# Designing a minibinder against a bacterial DUF86 domain-containing protein

The target is a bacterial DUF86 domain-containing protein.

Target sequence: MGFVCGCASVCCGRLCVSSRDWIHWVRDILEAIGDIQEYTQGLDPDTFASNKRTLHAVVYCLIVIGEAERHIPEDVKARHPDAPWHSMRGMRNFLVHEYPWVSPSVIWETATKNLPPLVEPLQRMIEAEA

Starting binder: NEEELREYFENSLSGFLVRLFESLVRRLIRTGDPRVRRALFSLIEDLTAEEIRFPVRQARKEAPDSPEAQEELDEFEARFDELNQ

Predicted starting complex, target first:
Amino acid sequence: MGFVCGCASVCCGRLCVSSRDWIHWVRDILEAIGDIQEYTQGLDPDTFASNKRTLHAVVYCLIVIGEAERHIPEDVKARHPDAPWHSMRGMRNFLVHEYPWVSPSVIWETATKNLPPLVEPLQRMIEAEA
Amino acid sequence: NEEELREYFENSLSGFLVRLFESLVRRLIRTGDPRVRRALFSLIEDLTAEEIRFPVRQARKEAPDSPEAQEELDEFEARFDELNQ
Repeated sequence: MGFVCGCASVCCGRLCVSSRDWIHWVRDILEAIGDIQEYTQGLDPDTFASNKRTLHAVVYCLIVIGEAERHIPEDVKARHPDAPWHSMRGMRNFLVHEYPWVSPSVIWETATKNLPPLVEPLQRMIEAEA
Repeated sequence: NEEELREYFENSLSGFLVRLFESLVRRLIRTGDPRVRRALFSLIEDLTAEEIRFPVRQARKEAPDSPEAQEELDEFEARFDELNQ
């Protein structure tokens, strides 16, 4: 039994099903950010833009982030309003259908400047809610 | 102020959609490509009024002498206003 329940004697598959199932979605966001950091390591904006394989891999990770956000309960997101939930979902909604129109420079800045600062707040979120 | 808004949009993920929208607006003005216009309209429901108005204001400043650009931006804002009524 790997989750916390307010039940003193038994938390064994009844109504004590973990209300924290969403935590793995936050971990999926963190993993995708880590993958992006690995994929972009050692590149610059120009080599990134011309490396179609890497560009597509990063776009995929951005979609994963937005898809994971969709599975996090609204009441949980309301407790952490400084996280950019709106932008994560919008990323997925647009990229799934319109990625050919996205400037590689916007993808690069998102991947290398905007995502890394989210790691610690998201880790703290998991710790606070665990 | 506009400098604070631009710095916020450029330095946070909260600005991703705005930077994406801004990039597409500039591309629309430069090329007139109807496929870019379609992509812009697909973003409207994911953006707030400020997220749309800021890049439109910047685009107007960048092409002040282009009646075609001003018409595209006017049409876009009219469509946005219609959707938010």

None of these binders has been made or assayed, so every structure and outcome below is a computed prediction.

## Round 1: Ala39Leu/Leu43Ala

The starting binder is the first parent sequence. In its third helix, Ala39 rests against target Trp101 and Leu43 against target Phe94.

The double substitution underperforms in silico, and the model cannot place it reliably on the target. Leucine may crowd the space that alanine fits, or shortening position 43 may leave Phe94 uncovered.

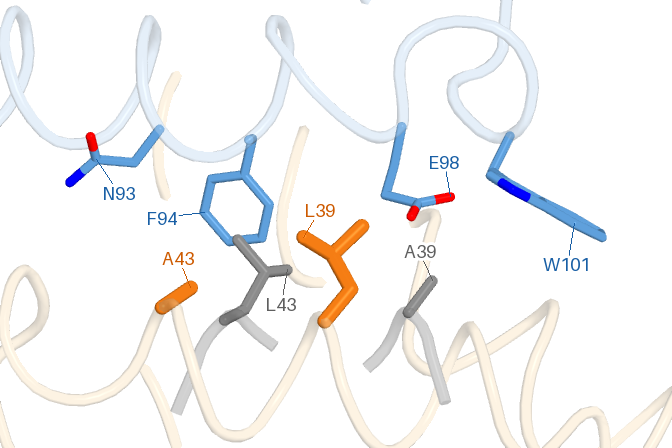
Ala39Leu/Leu43Ala near target Phe94, Glu98 and Trp101, with old side chains in gray, new ones in orange and target residues in blue. These views use one predicted model apiece and draw its polar contacts as dashes; a bond that most other predictions lack is treated as absent in the text.

## Round 2: Arg19Leu/Arg27Met/Arg35Leu

Binder Arg19, in helix 2, hydrogen-bonds to target Thr110 and Asn114. Arg27 in the same helix and Arg35 in helix 3 both lie against target Trp101.

The calculation strongly disfavors the variant and finds no dependable binding mode. A leucine side chain cannot make Arg19's hydrogen bonds, and arginine may suit the tryptophan ring better than these uncharged replacements do. The three effects cannot be separated.

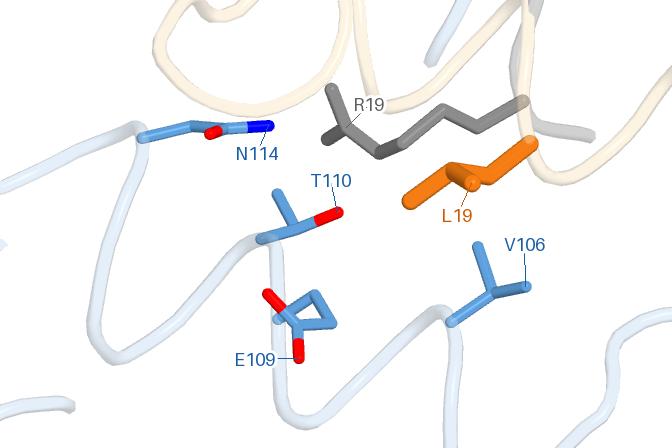
Arg19Leu with target Val106, Glu109, Thr110 and Asn114.

## Round 3: Leu24Thr/Leu47Trp

Leu24, in binder helix 2, contacts target Phe94 and Trp101, while loop residue Leu47 only grazes target His86.

By the model, this variant is far less likely to bind, and its placement is uncertain. Threonine probably covers the two aromatic rings poorly, though the bulky tryptophan could also be responsible.

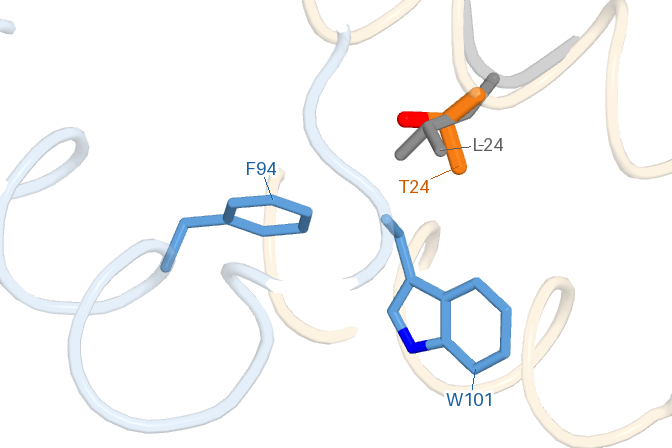
Leu24Thr beside target Phe94 and Trp101.

## Round 4: Leu13Asp/Leu24Tyr

Binder Leu13 sits in a loop, nestled among target Pro84, Asn114, Leu115 and Leu118. Leu24 again starts against the target's Phe94 and Trp101.

The modelled interface deteriorates sharply, leaving no trustworthy pose. Burying a carboxylate in largely nonpolar surroundings is usually costly, and tyrosine may be too large for position 24. Either could account for the result.

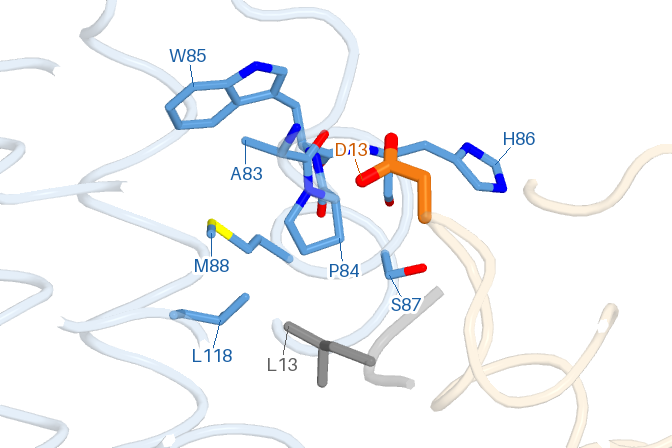
Leu13Asp, with the variant overlaid on the earlier design's pose, near target residues Ala83 to Met88 and Leu118.

## Round 5: Ser42Arg

Ser42, in binder helix 3, makes only glancing contact with target Phe94 and Glu98.

This variant outperforms the parent sequence in silico. Arg42 lies along target His97 and Glu98 and forms a salt bridge with the glutamate. Its length and positive charge probably let it use an acidic site that serine could hardly reach. Ser42Arg joins the parent sequence.

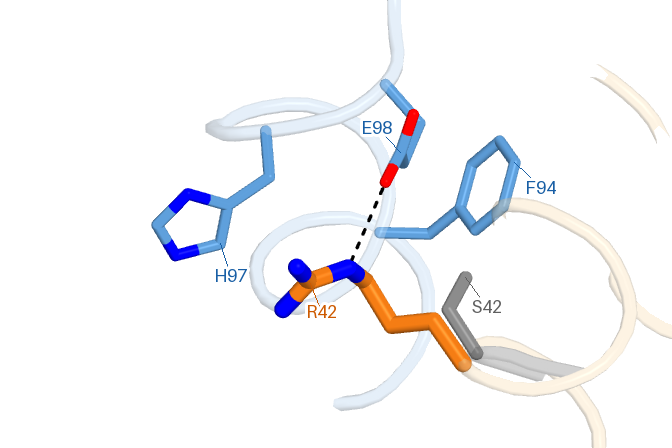
Ser42Arg with target Phe94, His97 and Glu98.

## Round 6: Arg38Lys/Ala39Ser

In helix 3 of the parent sequence, Arg38 forms a salt bridge with target Glu98, and Ala39 now sits against target Phe94 and Glu98.

The pair is heavily disfavored by the calculation. Ser39 hydrogen-bonds to target Glu98 and Trp101, but Lys38 has no stable contact, and binder Arg42 no longer lies against His97 and Glu98. Binder Arg19 gains a contact with target Val106. The new interactions apparently do not repay the disruption around Glu98, a reminder that keeping a charge need not keep a salt bridge.

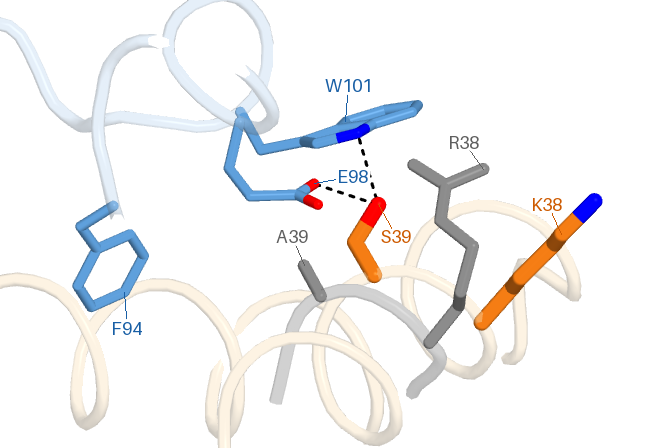
Arg38Lys/Ala39Ser near target Phe94, Glu98 and Trp101.

## Round 7: Ser12Asp

Ser12, in the loop before binder helix 2, brushes target Asn114.

The model rates the variant less likely to bind. Asp12 touches Asn114 just as lightly, so the contacts do not explain the decline. An unpaired negative charge at the interface edge is one possibility.

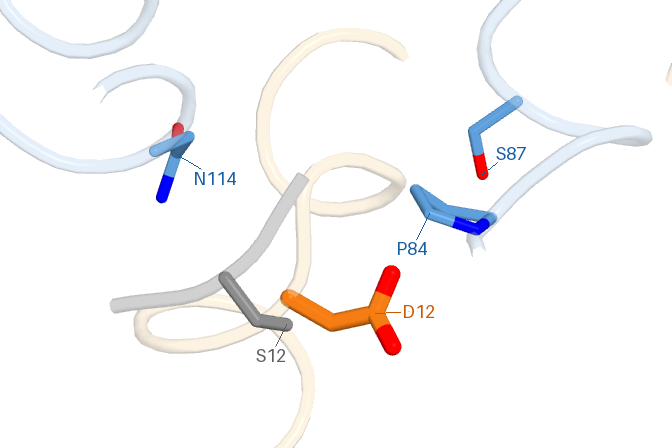
Ser12Asp near target Pro84, Ser87 and Asn114.

## Round 8: Leu17Ile/Arg19Lys/Arg35Tyr

In binder helix 2, Leu17 contacts target His86 and Gly90, and Arg19 hydrogen-bonds to target Thr110 and Asn114. Arg35, in helix 3, leans on target Trp101.

The triple substitution underperforms badly in silico, with no reliable pose to inspect. Isoleucine changes the packing shape, lysine offers fewer hydrogen-bond donors than arginine, and tyrosine removes a charge beside Trp101. This round alone cannot assign the loss.

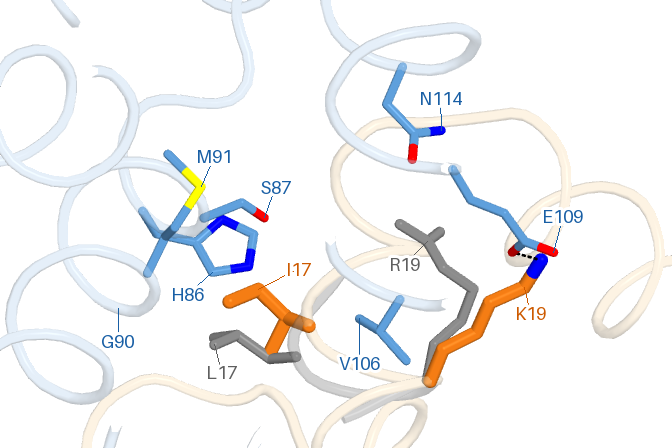
Leu17Ile and Arg19Lys among target residues including His86, Gly90, Val106 and Asn114.

## Round 9: Ser14Thr

Ser14, at the start of binder helix 2, hydrogen-bonds through its backbone to target Ser87.

The calculation disfavors threonine. The backbone bond survives, and binder Asp46 even gains packing against target Asn93, so the contacts give no clear reason. Threonine's branched shape may sit less comfortably at this helix entrance.

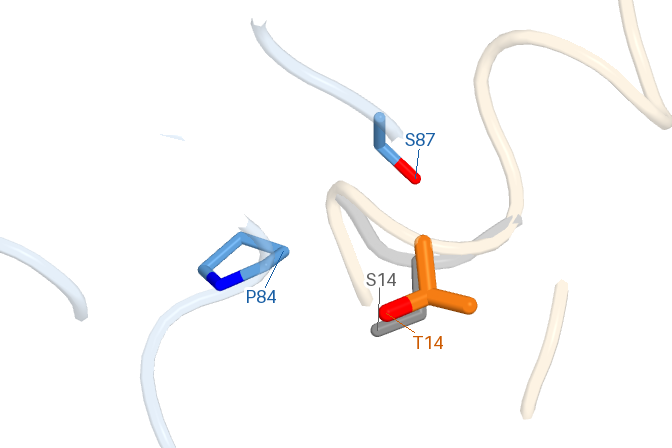
Ser14Thr beside target Pro84 and Ser87.

## Round 10: Asn11Ile/Glu51Phe

Asn11, in binder helix 1, hydrogen-bonds to target Lys113, and Glu51, in helix 4, to target His86.

Binding becomes much less likely, by the model, which settles on no convincing arrangement. Neither new side chain can hydrogen-bond, and both bring nonpolar bulk to polar partners. That mismatch plausibly matters at one site or both.

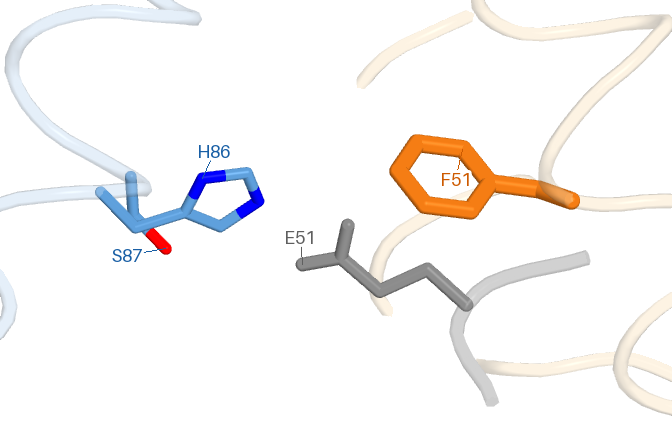
Glu51Phe, with the variant superimposed on the earlier design's pose, near target His86 and Ser87.

## Round 11: Asn11Asp/Glu51Asp

The same two binder residues, hydrogen-bonded to target Lys113 and His86 respectively, now both become aspartate.

Here the modelled interface deteriorates greatly. Asp11 merely skims target Asn114, and Asp51 holds no lasting contact. Binder Leu17 also loses target His86, although binder Ser12 gains a backbone hydrogen bond to Asn114. Aspartate is one carbon shorter than glutamate and may not reach His86, but the change at position 11 could contribute too.

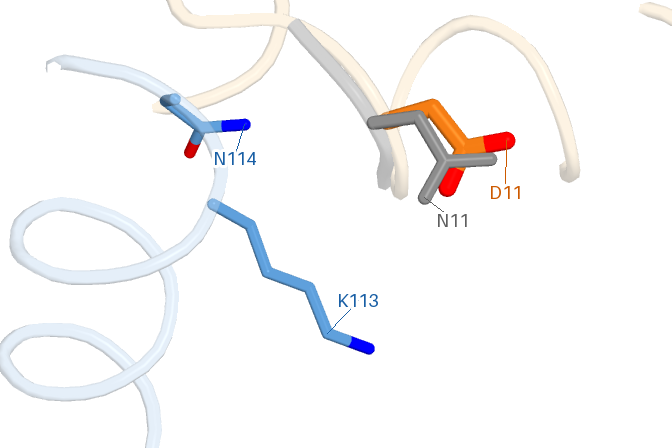
Asn11Asp near target Lys113 and Asn114.

## Round 12: Leu17Ile

This substitution from round 8 is now made alone, at the binder leucine that contacts target His86 and Gly90.

The variant falls far behind the parent sequence in silico. Ile17 keeps Gly90 but loses His86, and binder Leu13 loses a backbone hydrogen bond to target Ser87. Branching next to the backbone probably fits poorly against this target helix. This substitution could therefore have been enough to cause the decline in round 8.

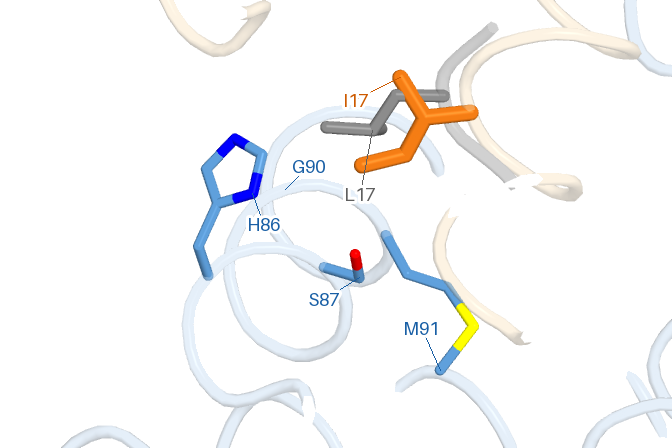
Leu17Ile facing target His86, Ser87, Gly90 and Met91.

## Round 13: Ser12Thr/Leu17Phe

Binder Ser12 lightly touches target Asn114, and Leu17 rests on target His86 and Gly90.

The calculation favors this pair. Thr12 makes a backbone hydrogen bond to Asn114, as does binder Glu10, while Phe17 spreads over target Ser87, Gly90 and Met91. Binder Leu13 now packs against target Ser87 and Met88, giving up Asn114, Leu115 and its backbone bond to Ser87.

Glycine has no side chain, so Gly90 likely leaves a shallow space that a flat ring covers well. Neither substitution is tested alone, however, and both enter the parent sequence.

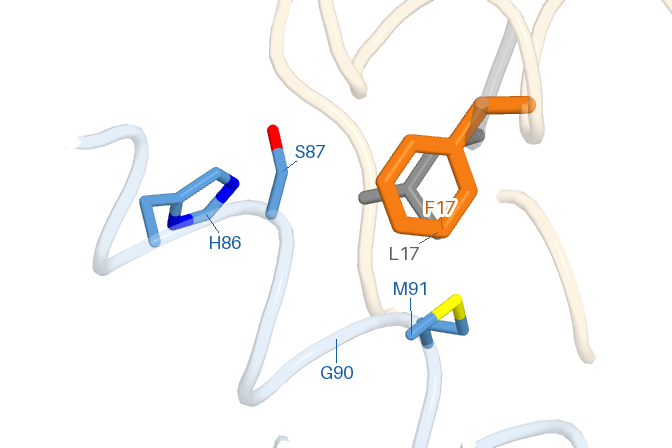
Leu17Phe against target His86, Ser87, Gly90 and Met91.

## Round 14: Asn11Gly/Ser14Pro/Asp33Asn

In the updated parent sequence, these three binder residues have only slight contacts: Asn11 with target Asn114, Ser14 with target Ser87, and loop residue Asp33 with target Trp101.

The modelled interface improves. Pro14 packs against target Pro84 and Ser87, while Gly11 and Asn33 remain peripheral. Binder Glu51 gains packing and a hydrogen bond with target His86, plus a hydrogen bond to the Ser87 backbone, though binder Asp46 loses target Gly90.

Proline often suits a helix's first turn, and glycine may let the preceding segment adjust. The gain belongs to the three together, and all are carried forward.

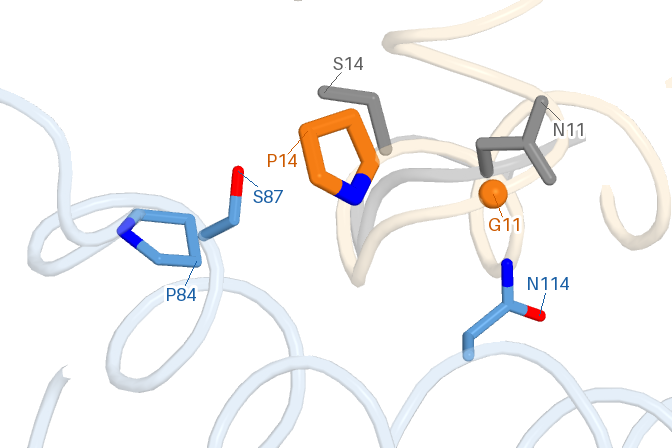
Ser14Pro and Asn11Gly near target Pro84, Ser87 and Asn114.

## Round 15: Ala49Pro/Glu82Arg

Neither Ala49, in binder helix 4, nor Glu82, in helix 5, has a persistent contact with the target.

The variant is much less likely to bind, by the model. The new residues also stay clear of the target, yet binder Pro14 loses target Pro84, Arg38 loses its salt bridge to target Glu98, and Glu51 stops packing on target His86. The effect seems indirect, perhaps because proline alters the helix carrying Glu51 or the charge reversal disturbs the fold.

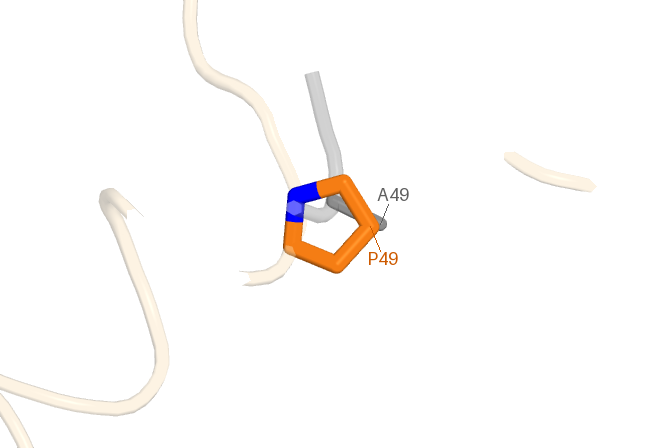
Ala49Pro, with the old binder overlaid on the new pose and no target residue near enough to draw.

## Round 16: Asp46Glu/Glu72Tyr

Asp46, in binder helix 3, just reaches target His86, Gly90, Asn93 and Phe94. Glu72, in helix 5, has no regular target partner.

The calculation disfavors the pair. Glu46 packs against Gly90 and Asn93 and hydrogen-bonds to the latter, while Tyr72 stays off the interface. However, binder Pro14 loses target Pro84, and Glu51 loses its packing on target His86 and its bond to the Ser87 backbone. The local gain may come at the cost of the wider fit, although Tyr72 cannot be excluded as a cause.

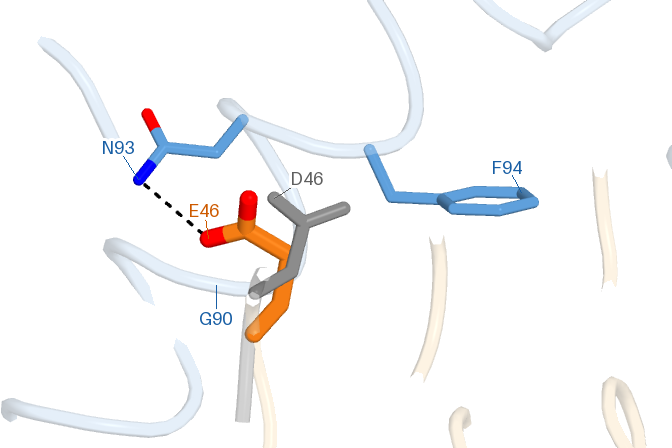
Asp46Glu beside target Gly90, Asn93 and Phe94.

## What the target wants from a binder

The best design comes from round 14 and carries Asn11Gly/Ser12Thr/Ser14Pro/Leu17Phe/Asp33Asn/Ser42Arg. It far outperforms the starting binder in silico, and its interface is predicted with confidence.

Final binder: NEEELREYFEGTLPGFFVRLFESLVRRLIRTGNPRVRRALFRLIEDLTAEEIRFPVRQARKEAPDSPEAQEELDEFEARFDELNQ

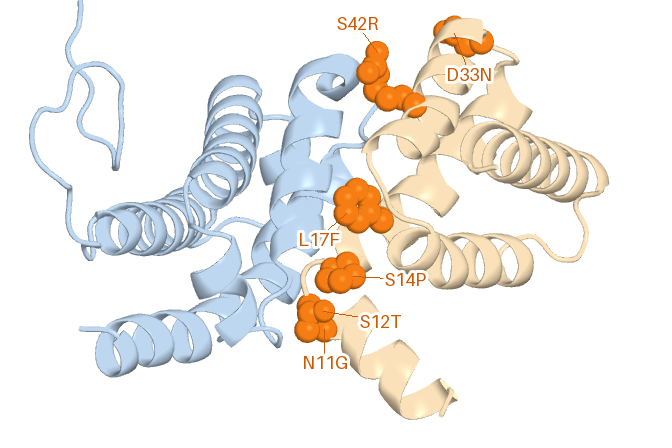
The final complex, with the target in pale blue, the binder in pale orange and side chains that differ from the start as orange spheres.

The predictions favor a well-fitted nonpolar core. Binder Leu13, Pro14 and Phe17 cover the target stretch from Pro84 to Met91. Binder Phe16, never varied, meets target Met91, Leu95, Val106 and Thr110. The target's aromatic pair, Phe94 and Trp101, is covered by binder Leu20, Leu24, Val36, Leu43 and the small Ala39, with Arg35 alongside.

Around this core, the favored designs use long polar side chains: binder Arg38 and Arg42 for target Glu98, Glu51 for target His86 and Ser87, and Arg19 for target Asn114, despite the like charge of nearby target Lys113. The binder backbone at positions 10 and 12 also bonds to Asn114.

Single substitutions argue against isoleucine at binder position 17, threonine at 14 and aspartate at 12. Combined substitutions suggest, less firmly, avoiding a charge at 13, resizing 24, 39 or 43, and shortening or removing the charged side chains at 19, 38 and 51. Even positions away from the target deserve care, since the predictions favor designs that keep the whole binding face in place.